User: How does a minibinder cover a surface where aromatic rings lie among charges of both signs? That is the problem posed by this site on a PilZ domain-containing protein from Nitrospirota.

Target sequence: MNRHASTVRGSERSDEVTENERRGRRVDLSCRVFFFGKDDFEGEAVLVDVSTGGCQISTSETIAVGALLKLSIFLPDHKWPMRVDEVIVRWAQDGRYGIEFTSIRLAQRERLRALVMKGKG

Starting binder: GFIAMVEAMKGSSYEENERFLAKQSAEELTGLYIAEAATIEDPGALEQAKDDFLILMDYHRYIKSRLRKAQ

Predicted starting complex, target first:
């Protein structure tokens, strides 16, 4: 009998197979990010990670540190993208960019908090 | 109207939504939003419609950008 890792509340999976794939959300490399800046600057990136205050993205586009952008993030838990009204690029290294969210509407902030709580503690 | 369109998109696959948005103009989408938003009295419902409009227009811009690069 499974003590609690299970699954199932849960619990009805075949015991030999996986008693553990119930851990909730996982990273999905199909998470697309589209960013928009001033003067028709725009591009596409892949999400590396996300928290309630920011994210890291990977892209071959060149983005200036200090840039202000809008983001559209195609999260795997919803078929409708999440929009962040304004972010600032805080650092850049090897095609990865650290991003702080500076403006996000209430409903999208709630989606983000729910996502983060499922995936991390 | 605008709300019904967005709800249909929320229930559709990414590929279906890409095909749909590829055929829409920004003017058509904006017009649908403006017309329906003018009828919304509940502040919470209006806020939701504004959220969805901003999301939709960025999504549409993304799709058009991809089509432009393909040419």
């Amino acid at each position: 009998m499974n003590r609690h890792a299970s699954t199932v509340r849960g619990s009805e999976r075949s015991d030999e197979v996986t008693e553990n794939e119930r851990r909730g959300r996982r990273v999905d490399l199909s998470c697309r990010v589209f960013f928009f800046g001033k003067d028709d600057f725009e591009g596409e990136a892949v999400l590396v990670d996300v928290s309630t205050g920011g994210c890291q993205i990977s892209t071959s586009e060149t983005i200036a540190v200090g840039a202000l952008l809008k983001l559209s993030i195609f999260l795997p838990d919803h078929k409708w993208p999440m929009r962040v009204d304004e972010v600032i690029v805080r650092w850049a290294q090897d095609g990865r960019y650290g991003i702080e969210f500076t403006s996000i509407r209430l409903a999208q902030r709630e989606r983000l908090r729910a996502l983060v709580m499922k995936g991390k503690g | 109207g605008f709300i019904a369109m967005v709800e249909a998109m929320k229930g559709s696959s990414y590929e279906e939504n890409e095909r749909f948005l590829a055929k829409q103009s920004a003017e058509e989408l904006t017009g649908l939003y403006i017309a329906e938003a003018a009828t919304i009295e509940d502040p919470g419902a209006l806020e939701q419609a504004k959220d969805d409009f901003l999301i939709l227009m960025d999504y549409h811009r993304y799709i058009k950008s991809r089509l432009r690069k393909a040419q």

Reply: It has to bury the rings without stranding the charges. The binder's fourth helix runs across target F34, F36, F74 and W80, pairing with target R83, R105 and E42 along the way, while its first helix also meets W80. All structures and binding outcomes here are predictions, with no measured affinities behind them. Each candidate is built from and compared with the parent sequence, the best design so far.

User: What do the binder swaps Y14->E and D51->Q do?

Reply: The candidate comes out far behind in the prediction. In the second helix, position 14 trades a ring contact with target F74 for a salt bridge to target R32. In the fourth, Q51 still touches target R105 but cannot keep the aspartate's salt bridge. The new charge pair apparently fails to cover the losses, though neither swap is isolated.

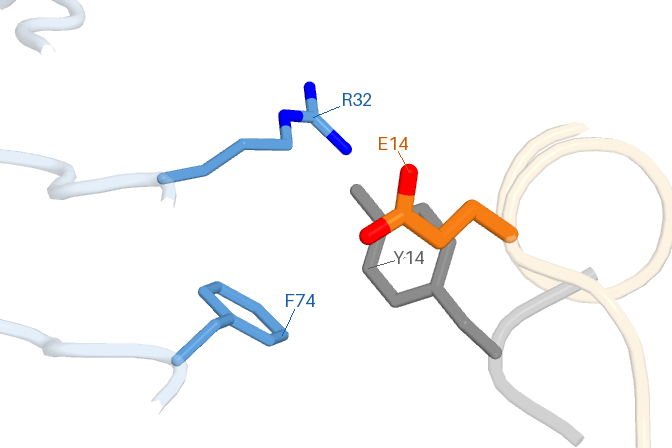
Y14->E is shown with the old side chain in gray, the new one in orange, and target R32 and F74 in blue. The close-ups each come from a single predicted structure, whose polar contacts are dashed; the discussion ignores those that don't recur across predictions.

User: And D58->K with R61->L?

Reply: The modelled interaction gets much weaker. In the parent sequence, both fourth-helix residues touch target F36, with D58 pairing with target R83 and R61 with target E42. The candidate cannot be placed reliably, so its contacts are unknown. Removing both charge pairs and putting lysine near an arginine is a plausible cause.

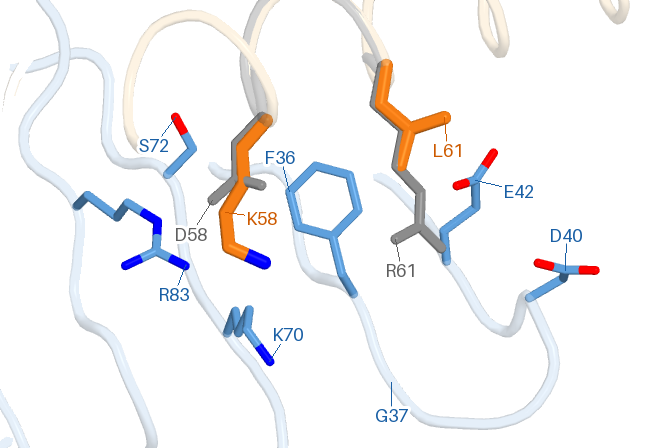
D58->K and R61->L are overlaid on the parent's pose, near target F36, E42 and R83.

User: What about Y14->F with I55->T?

Reply: This pair comes out behind in the prediction. Binder F14 lacks the hydroxyl but keeps target F74 and adds target R32 and F34. Binder I55, in the fourth helix, lies against target W80, P81 and R83, and the smaller, more polar threonine loses R83. Either swap could be responsible.

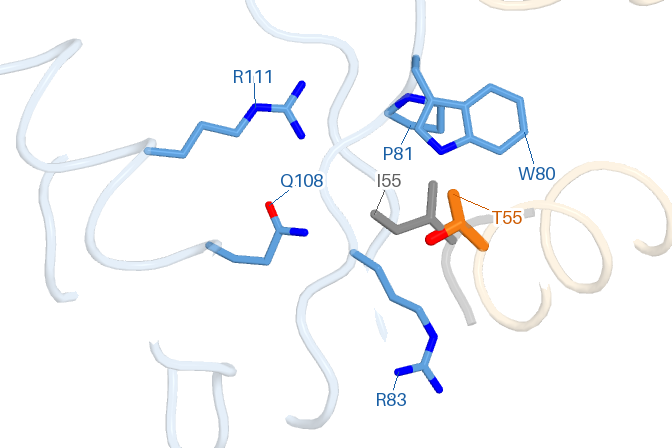
I55->T is shown with target W80, P81 and R83.

User: How does S12->A with I55->L fare?

Reply: It falls far behind in the prediction. Binder S12, in a loop, only grazes target K79, and the candidate has no dependable placement from which to read new contacts. Leucine's different branching may fit isoleucine's space poorly, or alanine may disturb the loop.

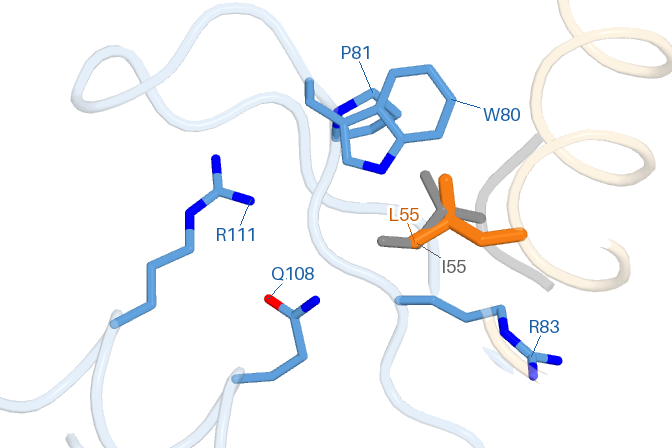
I55->L appears beside target W80, P81 and R83.

User: What happens with D58->A and S65->D?

Reply: The modelled interaction weakens. Binder A58 keeps target F36 but loses the salt bridge to target R83. Farther along the helix, S65 hydrogen-bonds to target E42, whereas aspartate finds no lasting partner, perhaps because the two acids repel. Both losses may matter.

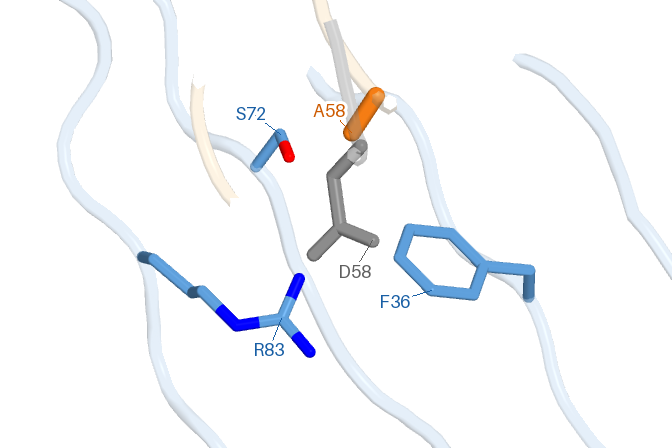
D58->A is drawn with target F36, S72 and R83.

User: And Y59->F alone?

Reply: It comes out ahead in the prediction and becomes the parent sequence. This fourth-helix ring keeps target F74 while shifting from target W80 and P81 to F34. A ring without a hydroxyl may be easier to bury among these nonpolar neighbours.

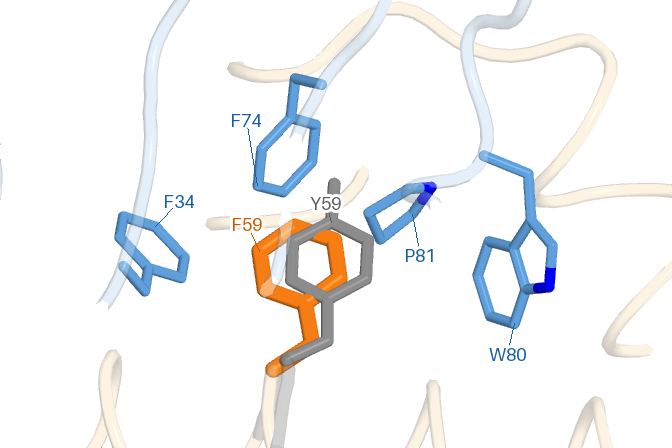
Y59->F sits among target F34, F74, W80 and P81.

User: What does K10->L do?

Reply: The modelled interaction becomes much weaker. Binder K10, in the first helix, rests against target W80. Leucine keeps that contact and adds target H78, while elsewhere binder L54 loses target R105 and binder D58 reaches target K70. These changes do not readily explain so large a drop.

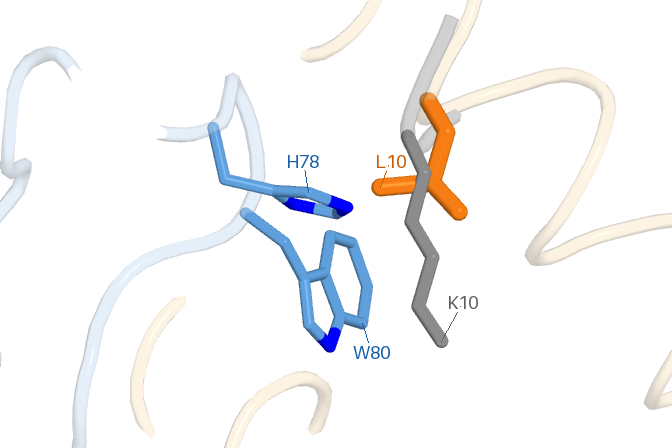
K10->L is shown beside target H78 and W80.

User: How about F59->W with I63->V?

Reply: The candidate comes out ahead in the prediction, and both swaps carry forward. Binder W59 touches target F74, W80 and P81, where phenylalanine touches F34 and F74. Position 63, a turn along the helix, makes no persistent target contact with either side chain. The larger ring is a tempting explanation, but this pair cannot assign credit.

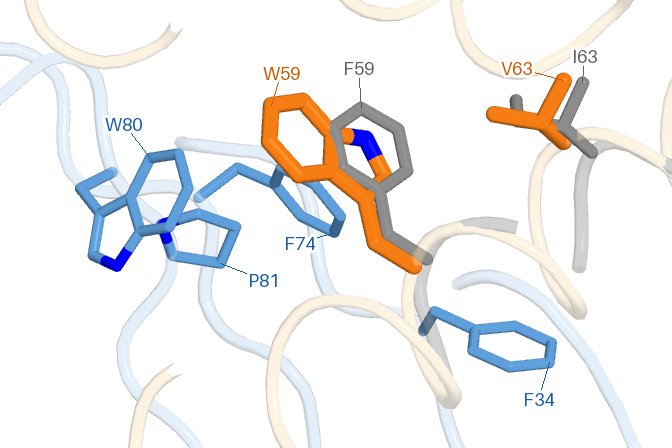
F59->W and I63->V appear with target F34, F74, W80 and P81.

User: What if W59->F follows, keeping V63?

Reply: The prediction is about level, so the parent sequence keeps W59. Phenylalanine now reaches the same target F74, W80 and P81. Tryptophan's extra bulk therefore seems unnecessary, which points to V63 as the source of the previous gain, although target contacts do not explain how.

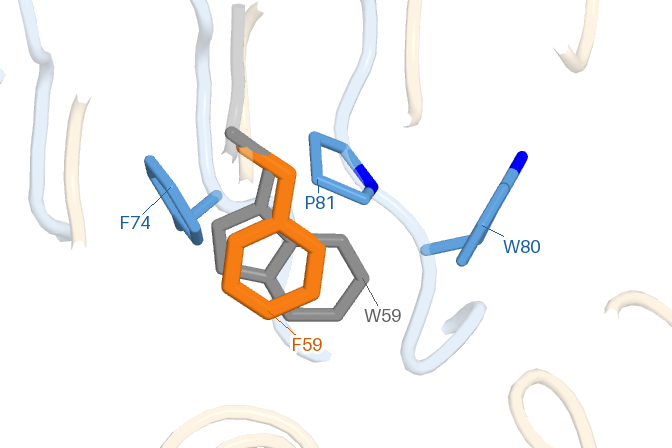
W59->F is drawn against target F74, W80 and P81.

User: And Y14->F together with W59->F?

Reply: That candidate comes out behind in the prediction. In the current parent sequence, Y14 nestles among target F74, L75, K79, W80 and P81, hydrogen-bonding to the backbone of L75 and W80. Binder F14 cannot make those bonds and touches only target R32 and F74. Binder F59 also loses target W80, and binder E18 loses its salt bridge to target R32. Since W59->F alone changes little, the missing hydroxyl is the likely cause.

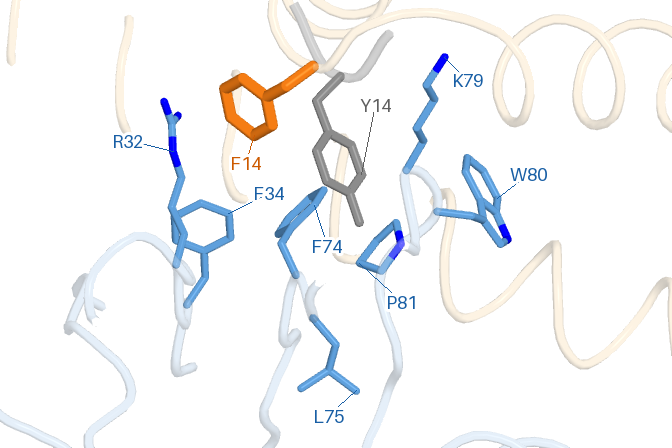
Y14->F is shown with target R32, F74, L75 and W80.

User: What comes of K50->L?

Reply: The modelled interaction is essentially unchanged, and K50 stays. This fourth-helix lysine lies against target R105 despite their like charges. Leucine keeps the contact without the charge, suggesting that the repulsion costs little.

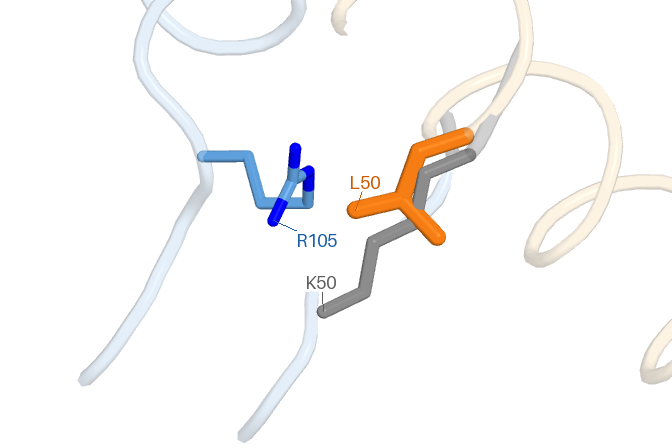
K50->L appears next to target R105.

User: How do S65->Y and R66->K fare?

Reply: The modelled interaction gets stronger, and both enter the parent sequence. Binder Y65 replaces serine's hydrogen bond to target E42 with a ring lying over target F34, E42 and G43. Binder K66 stays near the like-charged target R32 and lacks arginine's salt bridge to target E44. Broader surface coverage may outweigh the lost polar bonds, but neither swap is tested alone.

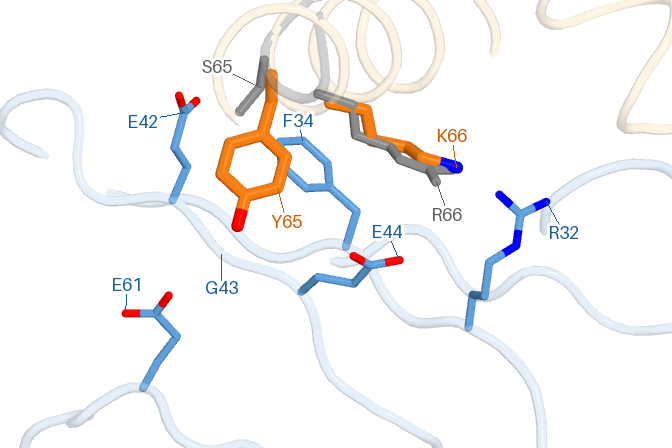
S65->Y and R66->K are shown with target R32, F34, E42, G43 and E44.

User: What about E47->S?

Reply: It roughly ties in the prediction and is not kept. Early in the fourth helix, glutamate's salt bridge to target R105 gives way to hydrogen bonding with the same residue, which may compensate.

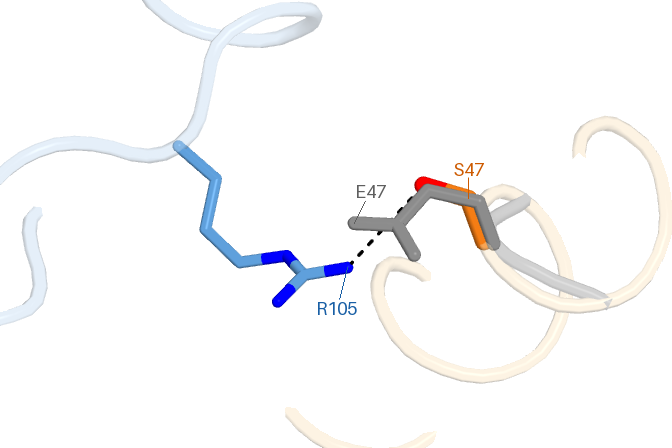
E47->S is drawn beside target R105.

User: And Y62->F with Y65->S?

Reply: The prediction puts this candidate far behind. Binder Y62 hydrogen-bonds to target R32 and E44; phenylalanine loses both bonds and shifts from target F74 toward F36 and G43. Binder S65 regains its hydrogen bond to target E42 but gives up the ring contacts, and binder R68 loses its salt bridge to E42. The Y62 hydroxyl may hold this end of the helix in place, though its effect is not isolated.

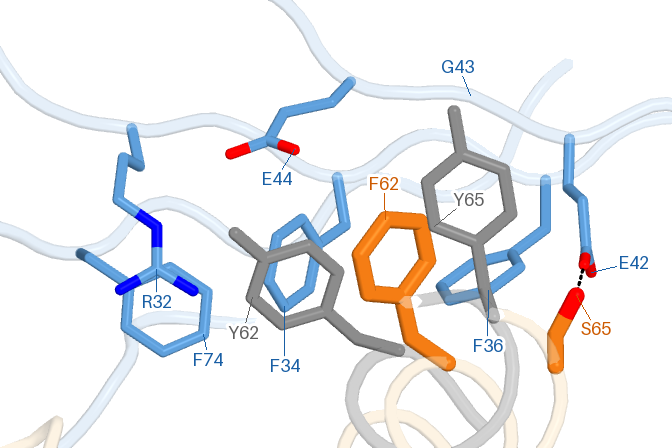
Y62->F and Y65->S appear among target R32, F34, F36, E42, E44 and F74.

User: What do E28->K and Q48->E change?

Reply: The modelled interaction stays about the same, and neither is kept. These positions, in the binder's third and fourth helices, have no regular target partner before or after, which probably explains their tolerance of new charges.

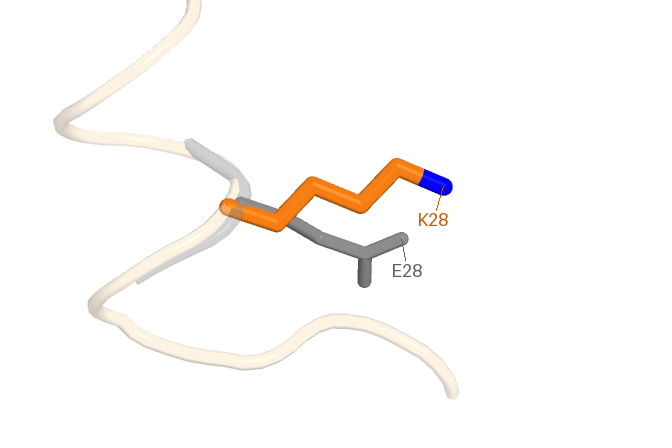
E28->K is shown with no target residue near enough to draw.

User: How about I55->T with Y65->S?

Reply: The modelled interaction gets weaker. Binder T55 keeps target W80 and P81 and hydrogen-bonds to target R83 instead of nestling against it, while S65 again trades ring contacts for a bond to target E42. Binder D51 gains polar links to target R83 and Q108, but binder K50 and L54 lose target R105. The added polar bonds apparently do not repay the lost packing.

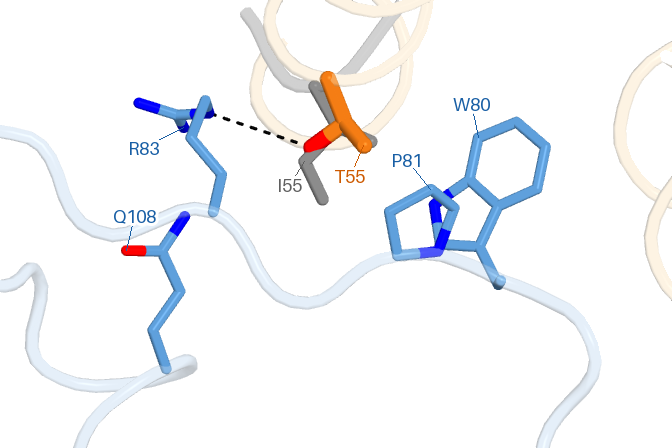
I55->T is drawn with target W80, P81, R83 and Q108.

User: What does W59->F do in this parent sequence?

Reply: It comes out about even in the prediction, so W59 remains. Both rings meet target F74, W80 and P81, again suggesting that either is large enough.

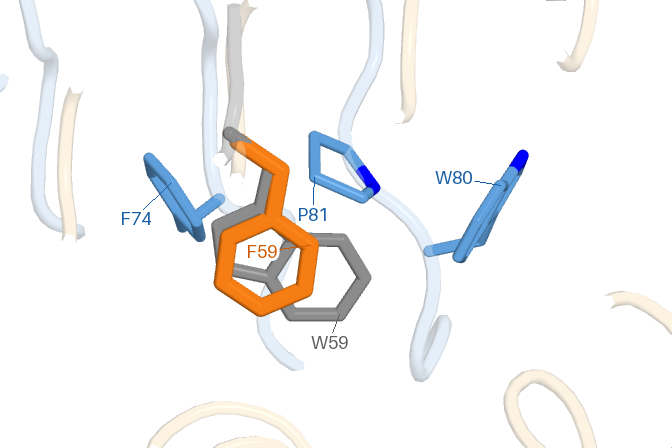
W59->F appears alongside target F74, W80 and P81.

User: Which design ranks best overall?

Reply: The one carrying Y59->W, I63->V, S65->Y and R66->K comes out far ahead of the start in the prediction, with a confidently modelled interface.

Final binder: GFIAMVEAMKGSSYEENERFLAKQSAEELTGLYIAEAATIEDPGALEQAKDDFLILMDWHRYVKYKLRKAQ

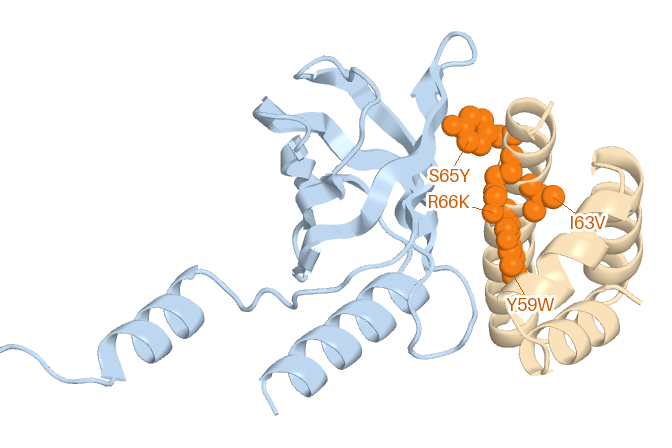
The whole complex shows the target in pale blue and the binder in pale orange, with side chains that differ from the start as orange spheres.

User: What does this target want from a binder?

Reply: The predictions favor a nonpolar centre bordered by matched polar groups. On the binder, that means isoleucine at 55 and tryptophan or phenylalanine at 59 near target W80 and P81. Tyrosines at 14 and 62 supply both rings and hydrogen bonds. Y65 is favored together with K66, and V63 seems to help indirectly. Around these, the preferred designs keep binder D51, D58 and R61 paired with target R105, R83 and E42, respectively.

The swaps tried at binder 28, 47, 48 and 50 make little difference. The predictions argue against leucine in place of K10, removing the hydroxyl at 14 or 62, threonine or leucine at 55, and breaking those charge pairs, although most of that evidence comes from swaps made together.